# Nanobody mutations at a helix-and-loop surface of ATP synthase subunit delta

The surface covered by the binder in this study was built mostly from helices and loops, and it mixed aromatic, aliphatic and charged side chains. It belonged to the delta subunit of mitochondrial ATP synthase from Schizosaccharomyces pombe, and the binder was a nanobody (VHH).

Target sequence: AQAVQKNEKLVLSMALPYQTIYEKVPVTQVDIPAEDGEMGILKDHVPMIQCLKPGVISVTDESSNKSKYFISGGFAVQQPSNELSITVPEAYKLEDFSSSVANQLLEKHKAEMNSSDEGVAAEAAVRVSVLESLVRALK

Starting nanobody: QLQLVESGGGLVQAGGSLRLSCTASGSTFRMGWFRQGPGKEREFVASINVGSGRTYYVDSVKGRFTISRDNAKNTLYLQMNSLKSEDTAVYYCAAQEEFFDFGDYHWGKGTRVTVSS

Backbone model:
């Protein structure tokens, strides 16, 4: 019988296809942009699988320091063992973005929403939604 | 379309050094280097975020390779020191124009690095 050990602390693993950001690191809380809304994961959270929308993951370490990452989407799996696993295609430290550049991109793609090409307009609308989330996060 | 032109590859003895360069034809959000060894999958080596200057490295090259960028020349560099035979690969410059290019990089044609024993 495999030991299903329950960690005393919330343990975070978070990875990209080519980079591990956290490898079984004890943390206090992880806030995720779940499909049904933002939610906070703490120790002893019920087991779950969540689809993540573009938005911000916030990791609160045991010293109460917060690290924020802007992600393109992904999945989060909370195990009964208090192990939280997050897999994302890309993640960027939120501080790597310039508010001025984010706003410039927002204006650019807002203009493209008025395109007579339905494909261009639809793609622009998605980008605008993501950029509005990013701009809000950078305030 | 963004164009990436690599240079600086060659044959070098183990323990030696090489400096790779990559010039981009336009603005970029993030630039980096990947490599593909004989019979292997393309793997990430290093990257730099253009705005913040933040760098990332795969563990196998930390302390030996240094990524940097000359913003005025729009040129990315990879200084490779203490080269090992396992560093033998074709090295590809990669870039994202906007962060919306999640994992969908523009690629250069590559420059071959061969490290002899």

Residues are numbered sequentially along each chain, not by an antibody scheme. Each candidate was made from the best design so far, called the reference, and compared with it. Every structure, and every gain, loss or neutral result, was estimated by computation rather than measured.

## The CDR3 loop

The first candidate changed Phe100 to Leu in the binder's third complementarity-determining region (CDR3). The starting nanobody could not be placed reliably on the target, so Phe100 had no assignable partners. The candidate scored about level with the reference and was not kept. Its placement was also uncertain.

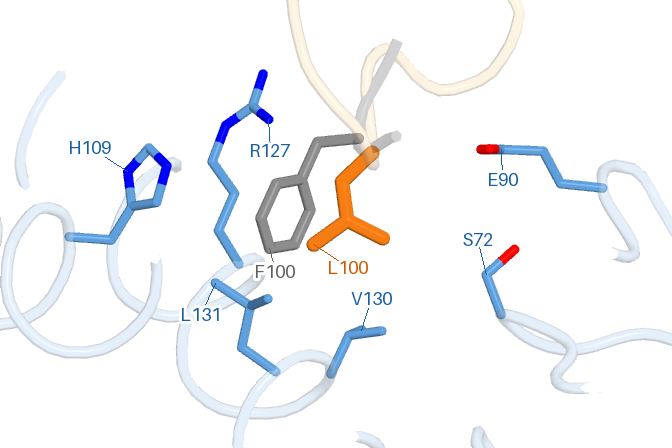
Binder Phe100 to Leu, with the old side chain gray, the new one orange and target residues blue, including Arg127, Val130 and Leu131. Dashes in these pictures mark polar contacts in a single prediction; the text follows the consensus of the predictions, so the two can differ.

Next, binder Phe102, whose partners were likewise unknown, was changed to Val. The calculation was indifferent, and the reference stayed. No dependable pose emerged to show what either side chain did.

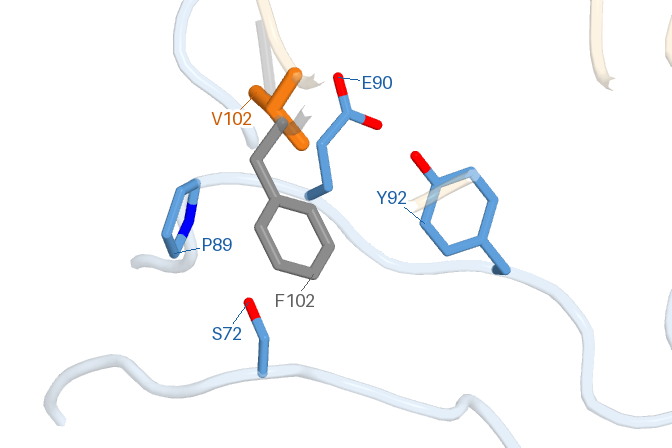
Binder Phe102 to Val, shown with target Ser72, Pro89, Glu90 and Tyr92.

Glu98 to Asp shortened an acidic binder side chain that had no established contacts. This mutation was computed to be unfavorable and was dropped. With neither complex well defined, contacts could not explain why.

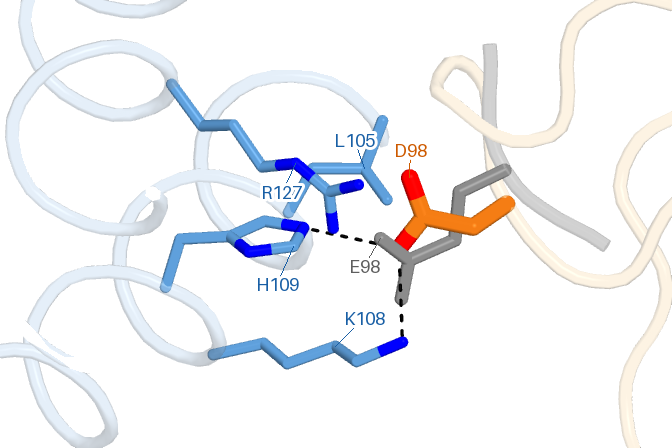
Binder Glu98 to Asp, shown with target Leu105, Lys108, His109 and Arg127.

## CDR3 and its neighboring loops

One candidate combined Gly51 to Ala in CDR2 with Glu98 to His and Asp101 to Gly in CDR3, all at positions without assignable partners. It scored above the reference and replaced it, carrying all three mutations forward.

The nanobody now had a credible pose. Its Ala51 grazed target Glu95 and Asp96, its His98 lay against target Leu105, and its Gly101 made no consistent contact. Removing two carboxylates may have suited a loop approaching nonpolar side chains, but no single mutation could be credited.

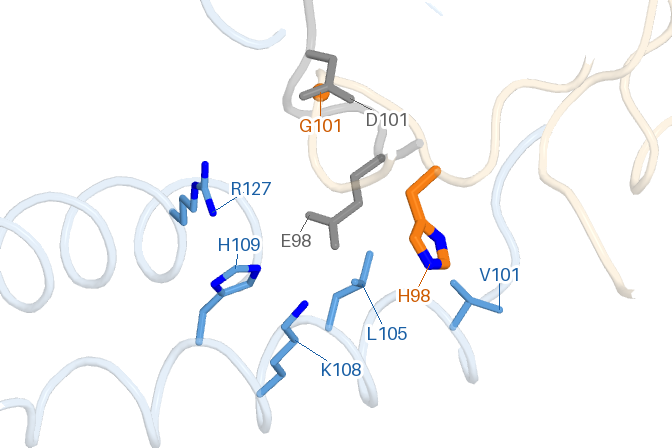
Binder Glu98 to His and Asp101 to Gly, shown with target Val101, Leu105, His109 and Arg127.

Phe100 to Leu was then tried in this background, where the binder's ring rested against target Phe70, Ile71, Ser72, Glu90, Tyr92 and Phe97. The mutation was predicted to be severely damaging and was rejected. The pose became uncertain, perhaps because leucine could not replace the broad face of a ring. The earlier neutral result had probably reflected a reference with little defined interface to lose.

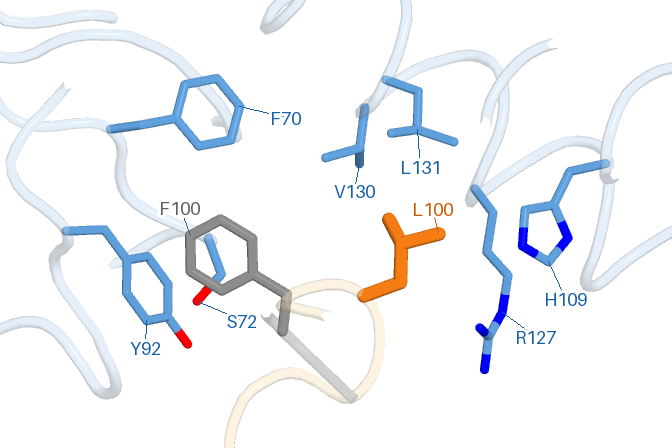
Binder Phe100 to Leu, shown with target Phe70, Ser72, Tyr92 and Leu131.

Another candidate joined Phe29 to Tyr and Arg30 to Ala in CDR1 with Asn49 to Tyr in CDR2. Binder Phe29 had leaned on target Tyr92 and Phe97, Arg30 had brushed Tyr92, and Asn49 had touched target Asp96 and hydrogen-bonded to its backbone. The calculation strongly disfavored the combination, which was discarded. It had no reliable placement. A buried hydroxyl or a lost hydrogen bond might have contributed, but the three effects could not be separated.

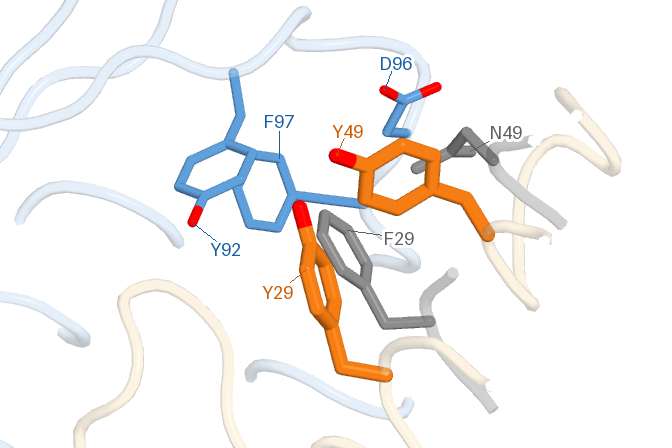
Binder Phe29 to Tyr and Asn49 to Tyr, shown with target Tyr92, Asp96 and Phe97.

Phe100 to Ser put a small polar group in place of the binder ring that met target Phe70, Tyr92 and Phe97. This candidate scored far below the reference and was set aside. Its position was unresolved, and together with the leucine result it suggested a need for a large aromatic surface.

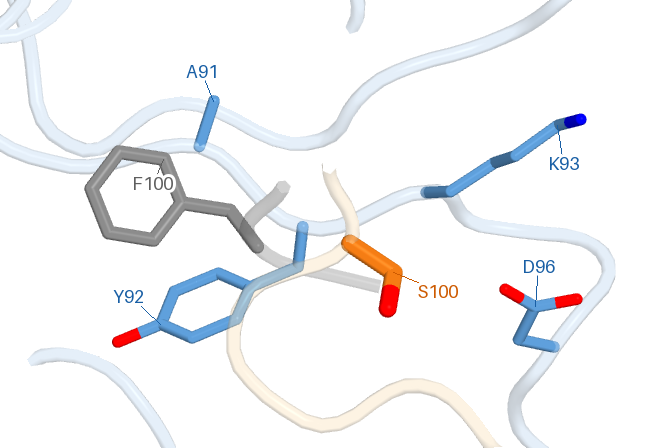
Binder Phe100 to Ser, with the old binder laid onto the new pose beside target Ala91, Tyr92, Lys93 and Asp96.

Phe102 to Gln altered a binder residue that lay against target Leu105, His109, Arg127 and Leu131. It was computed to be highly unfavorable, so phenylalanine stayed. No new contacts could be trusted, but a polar amide was plausibly a poor partner for the leucines.

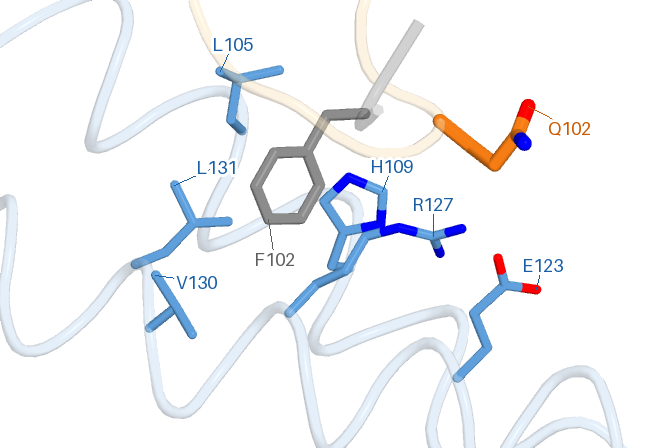
Binder Phe102 to Gln, shown with target Leu105, His109, Arg127 and Leu131.

The binder mutations Tyr56 to Lys, Gln96 to Ile and Phe99 to Tyr came together. Tyr56 and Gln96 had only skimmed target Gln19 and Tyr92, respectively, whereas Phe99 had sat among target Phe97, Ala102, Leu105, Leu131 and Leu134. The set was predicted to be damaging and was not retained. The complex was poorly defined. A hydroxyl in such nonpolar surroundings was one possible cause, although no candidate isolated it.

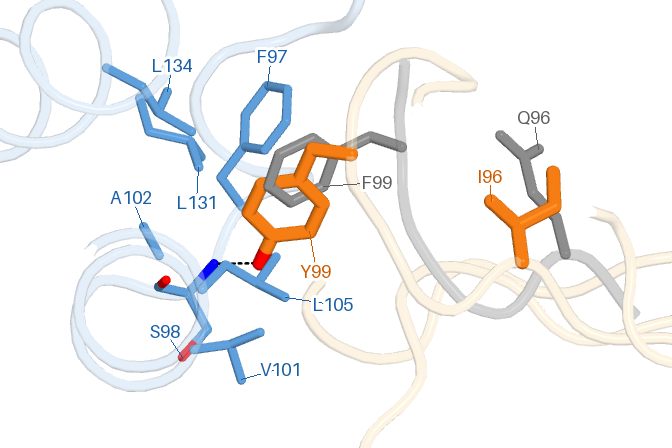
Binder Phe99 to Tyr and Gln96 to Ile, shown with target Phe97, Leu105, Leu131 and Leu134.

## CDR2 and the target's Tyr92 to Asp96 segment

Binder Arg54 was changed to Trp. The arginine had formed salt bridges with target Glu95 and Asp96 while lying against the similarly charged Lys93. The exchange was predicted to be tolerated but brought no clear gain, so the reference stood.

Trp54 met target Ile21, Tyr69, Tyr92 and Lys93. Elsewhere, binder Phe29, Asn49 and Ala51 gained contacts with target Asp96, while binder Ser52, His98 and Phe100 lost theirs with target Asp96, Leu105 and Phe97, respectively. New packing apparently offset the missing salt bridges.

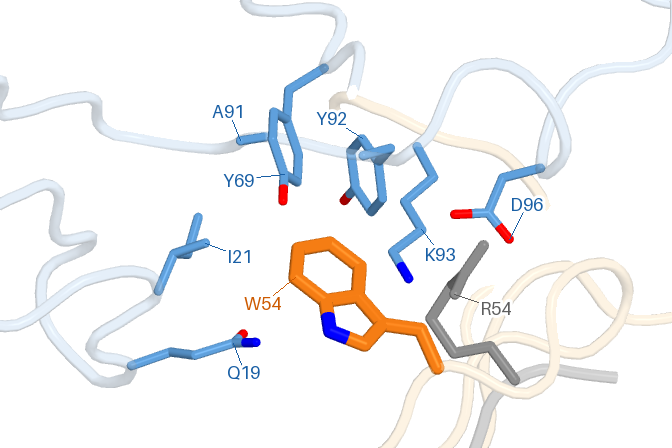
Binder Arg54 to Trp, shown with target Ile21, Tyr69, Tyr92 and Lys93.

Arg54 to Ile replaced the same partner of target Glu95 and Asp96 with a branched aliphatic residue. It was heavily disfavored by the calculation, and arginine remained. The nanobody could no longer be positioned with confidence. Since tryptophan had been tolerated, lost charge alone was an insufficient explanation; isoleucine probably also lacked the reach to make compensating contacts.

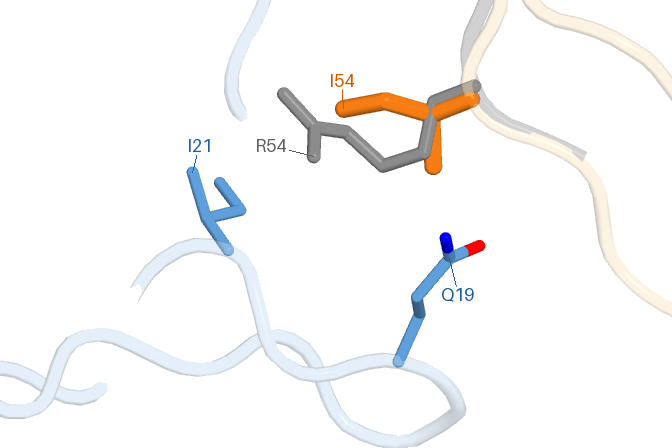
Binder Arg54 to Ile, with the old binder laid onto the new pose beside target Gln19 and Ile21.

Asn49 to Phe exchanged the binder residue that hydrogen-bonded to the backbone of target Asp96. The mutation was predicted to be advantageous, and this candidate became the reference.

Phe49 lay against target Tyr92 and Asp96, and the pose shifted. Binder Ala51 reached target Ser98, and binder Gln96 hydrogen-bonded to Tyr92. In CDR3, Phe99 traded target Leu105 for Val130, and Phe100 left target Phe70 and Glu90. Aromatic packing and this rearrangement seemed to outweigh the lost hydrogen bond. The earlier setback involving Tyr49 may therefore have come from its hydroxyl or its companion mutations.

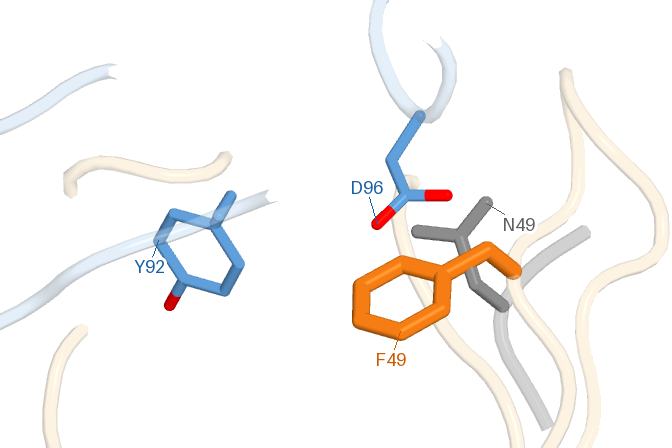
Binder Asn49 to Phe, shown with target Tyr92 and Asp96.

## The target's helical face and its rim

Phe100 to Trp enlarged a binder ring that now touched target Arg127, Val130 and Leu131. The calculation favored it, and it was carried into a new reference. Trp100 kept Arg127 and Leu131 as partners and met target Leu105 in place of Val130. The wider indole probably spanned the helical surface better, consistent with the penalties for leucine and serine in the previous pose.

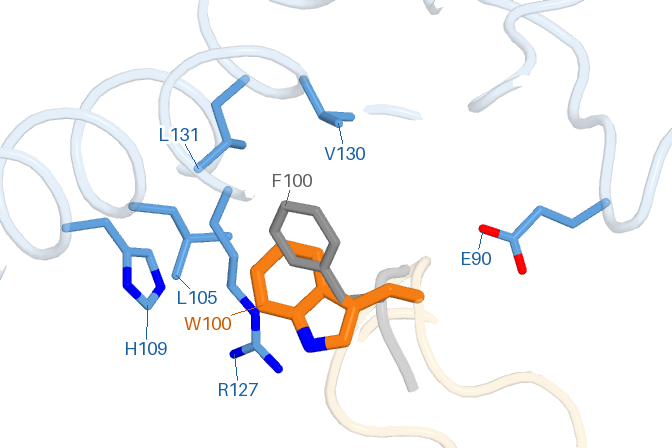
Binder Phe100 to Trp, shown with target Leu105, Arg127, Val130 and Leu131.

Ala51 to Tyr added bulk where the binder met target Phe97 and Ser98. The effect was computed to be neutral, and alanine was kept. Tyr51 additionally reached target Asp96 and Val101, and binder Phe102 gained target Glu90. Meanwhile, binder Ser52 lost its packing against Asp96, and binder Arg54 no longer held its charge near target Lys93. These changes may simply have balanced.

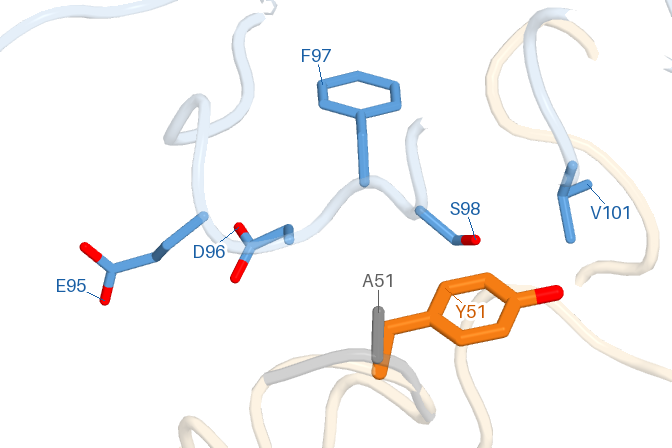
Binder Ala51 to Tyr, shown with target Asp96, Phe97, Ser98 and Val101.

## The whole interface

The best design overall carried Asn49 to Phe, Gly51 to Ala, Glu98 to His, Phe100 to Trp and Asp101 to Gly. It scored far above the start, although its interface was predicted with only moderate confidence.

Final nanobody: QLQLVESGGGLVQAGGSLRLSCTASGSTFRMGWFRQGPGKEREFVASIFVASGRTYYVDSVKGRFTISRDNAKNTLYLQMNSLKSEDTAVYYCAAQEHFWGFGDYHWGKGTRVTVSS

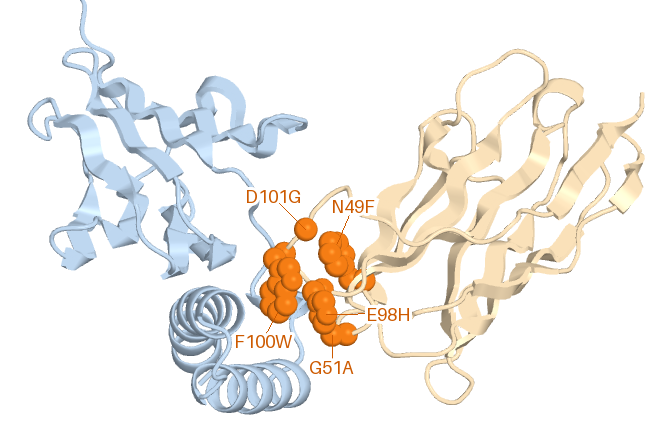
The whole final complex, with the target pale blue, the binder pale orange and side chains that differ from the start as orange spheres.

The predictions favored a largely aromatic binding surface. Binder Phe99 met target Tyr92, Phe97, Val130, Leu131 and Leu134, with a backbone hydrogen bond to Tyr92. Binder Trp100 covered target Leu105, Arg127 and Leu131, while binder Phe102 ended up against target Tyr18. Binder Phe29 and Phe49 gathered around target Tyr92 and Asp96.

Polar contacts completed the site: binder Gln96 hydrogen-bonded to target Tyr92, binder Ser52 to target Asp96, and binder Arg54 paired with target Glu95 and Asp96. Position 54 accepted either a long cation or a large ring, and position 51 either alanine or tyrosine. Once a pose was defined, the calculations argued against leucine or serine at binder position 100, glutamine at 102 and isoleucine at 54. Tyrosine at 29, 49 or 99 remained only suspect, because each was tested alongside other mutations.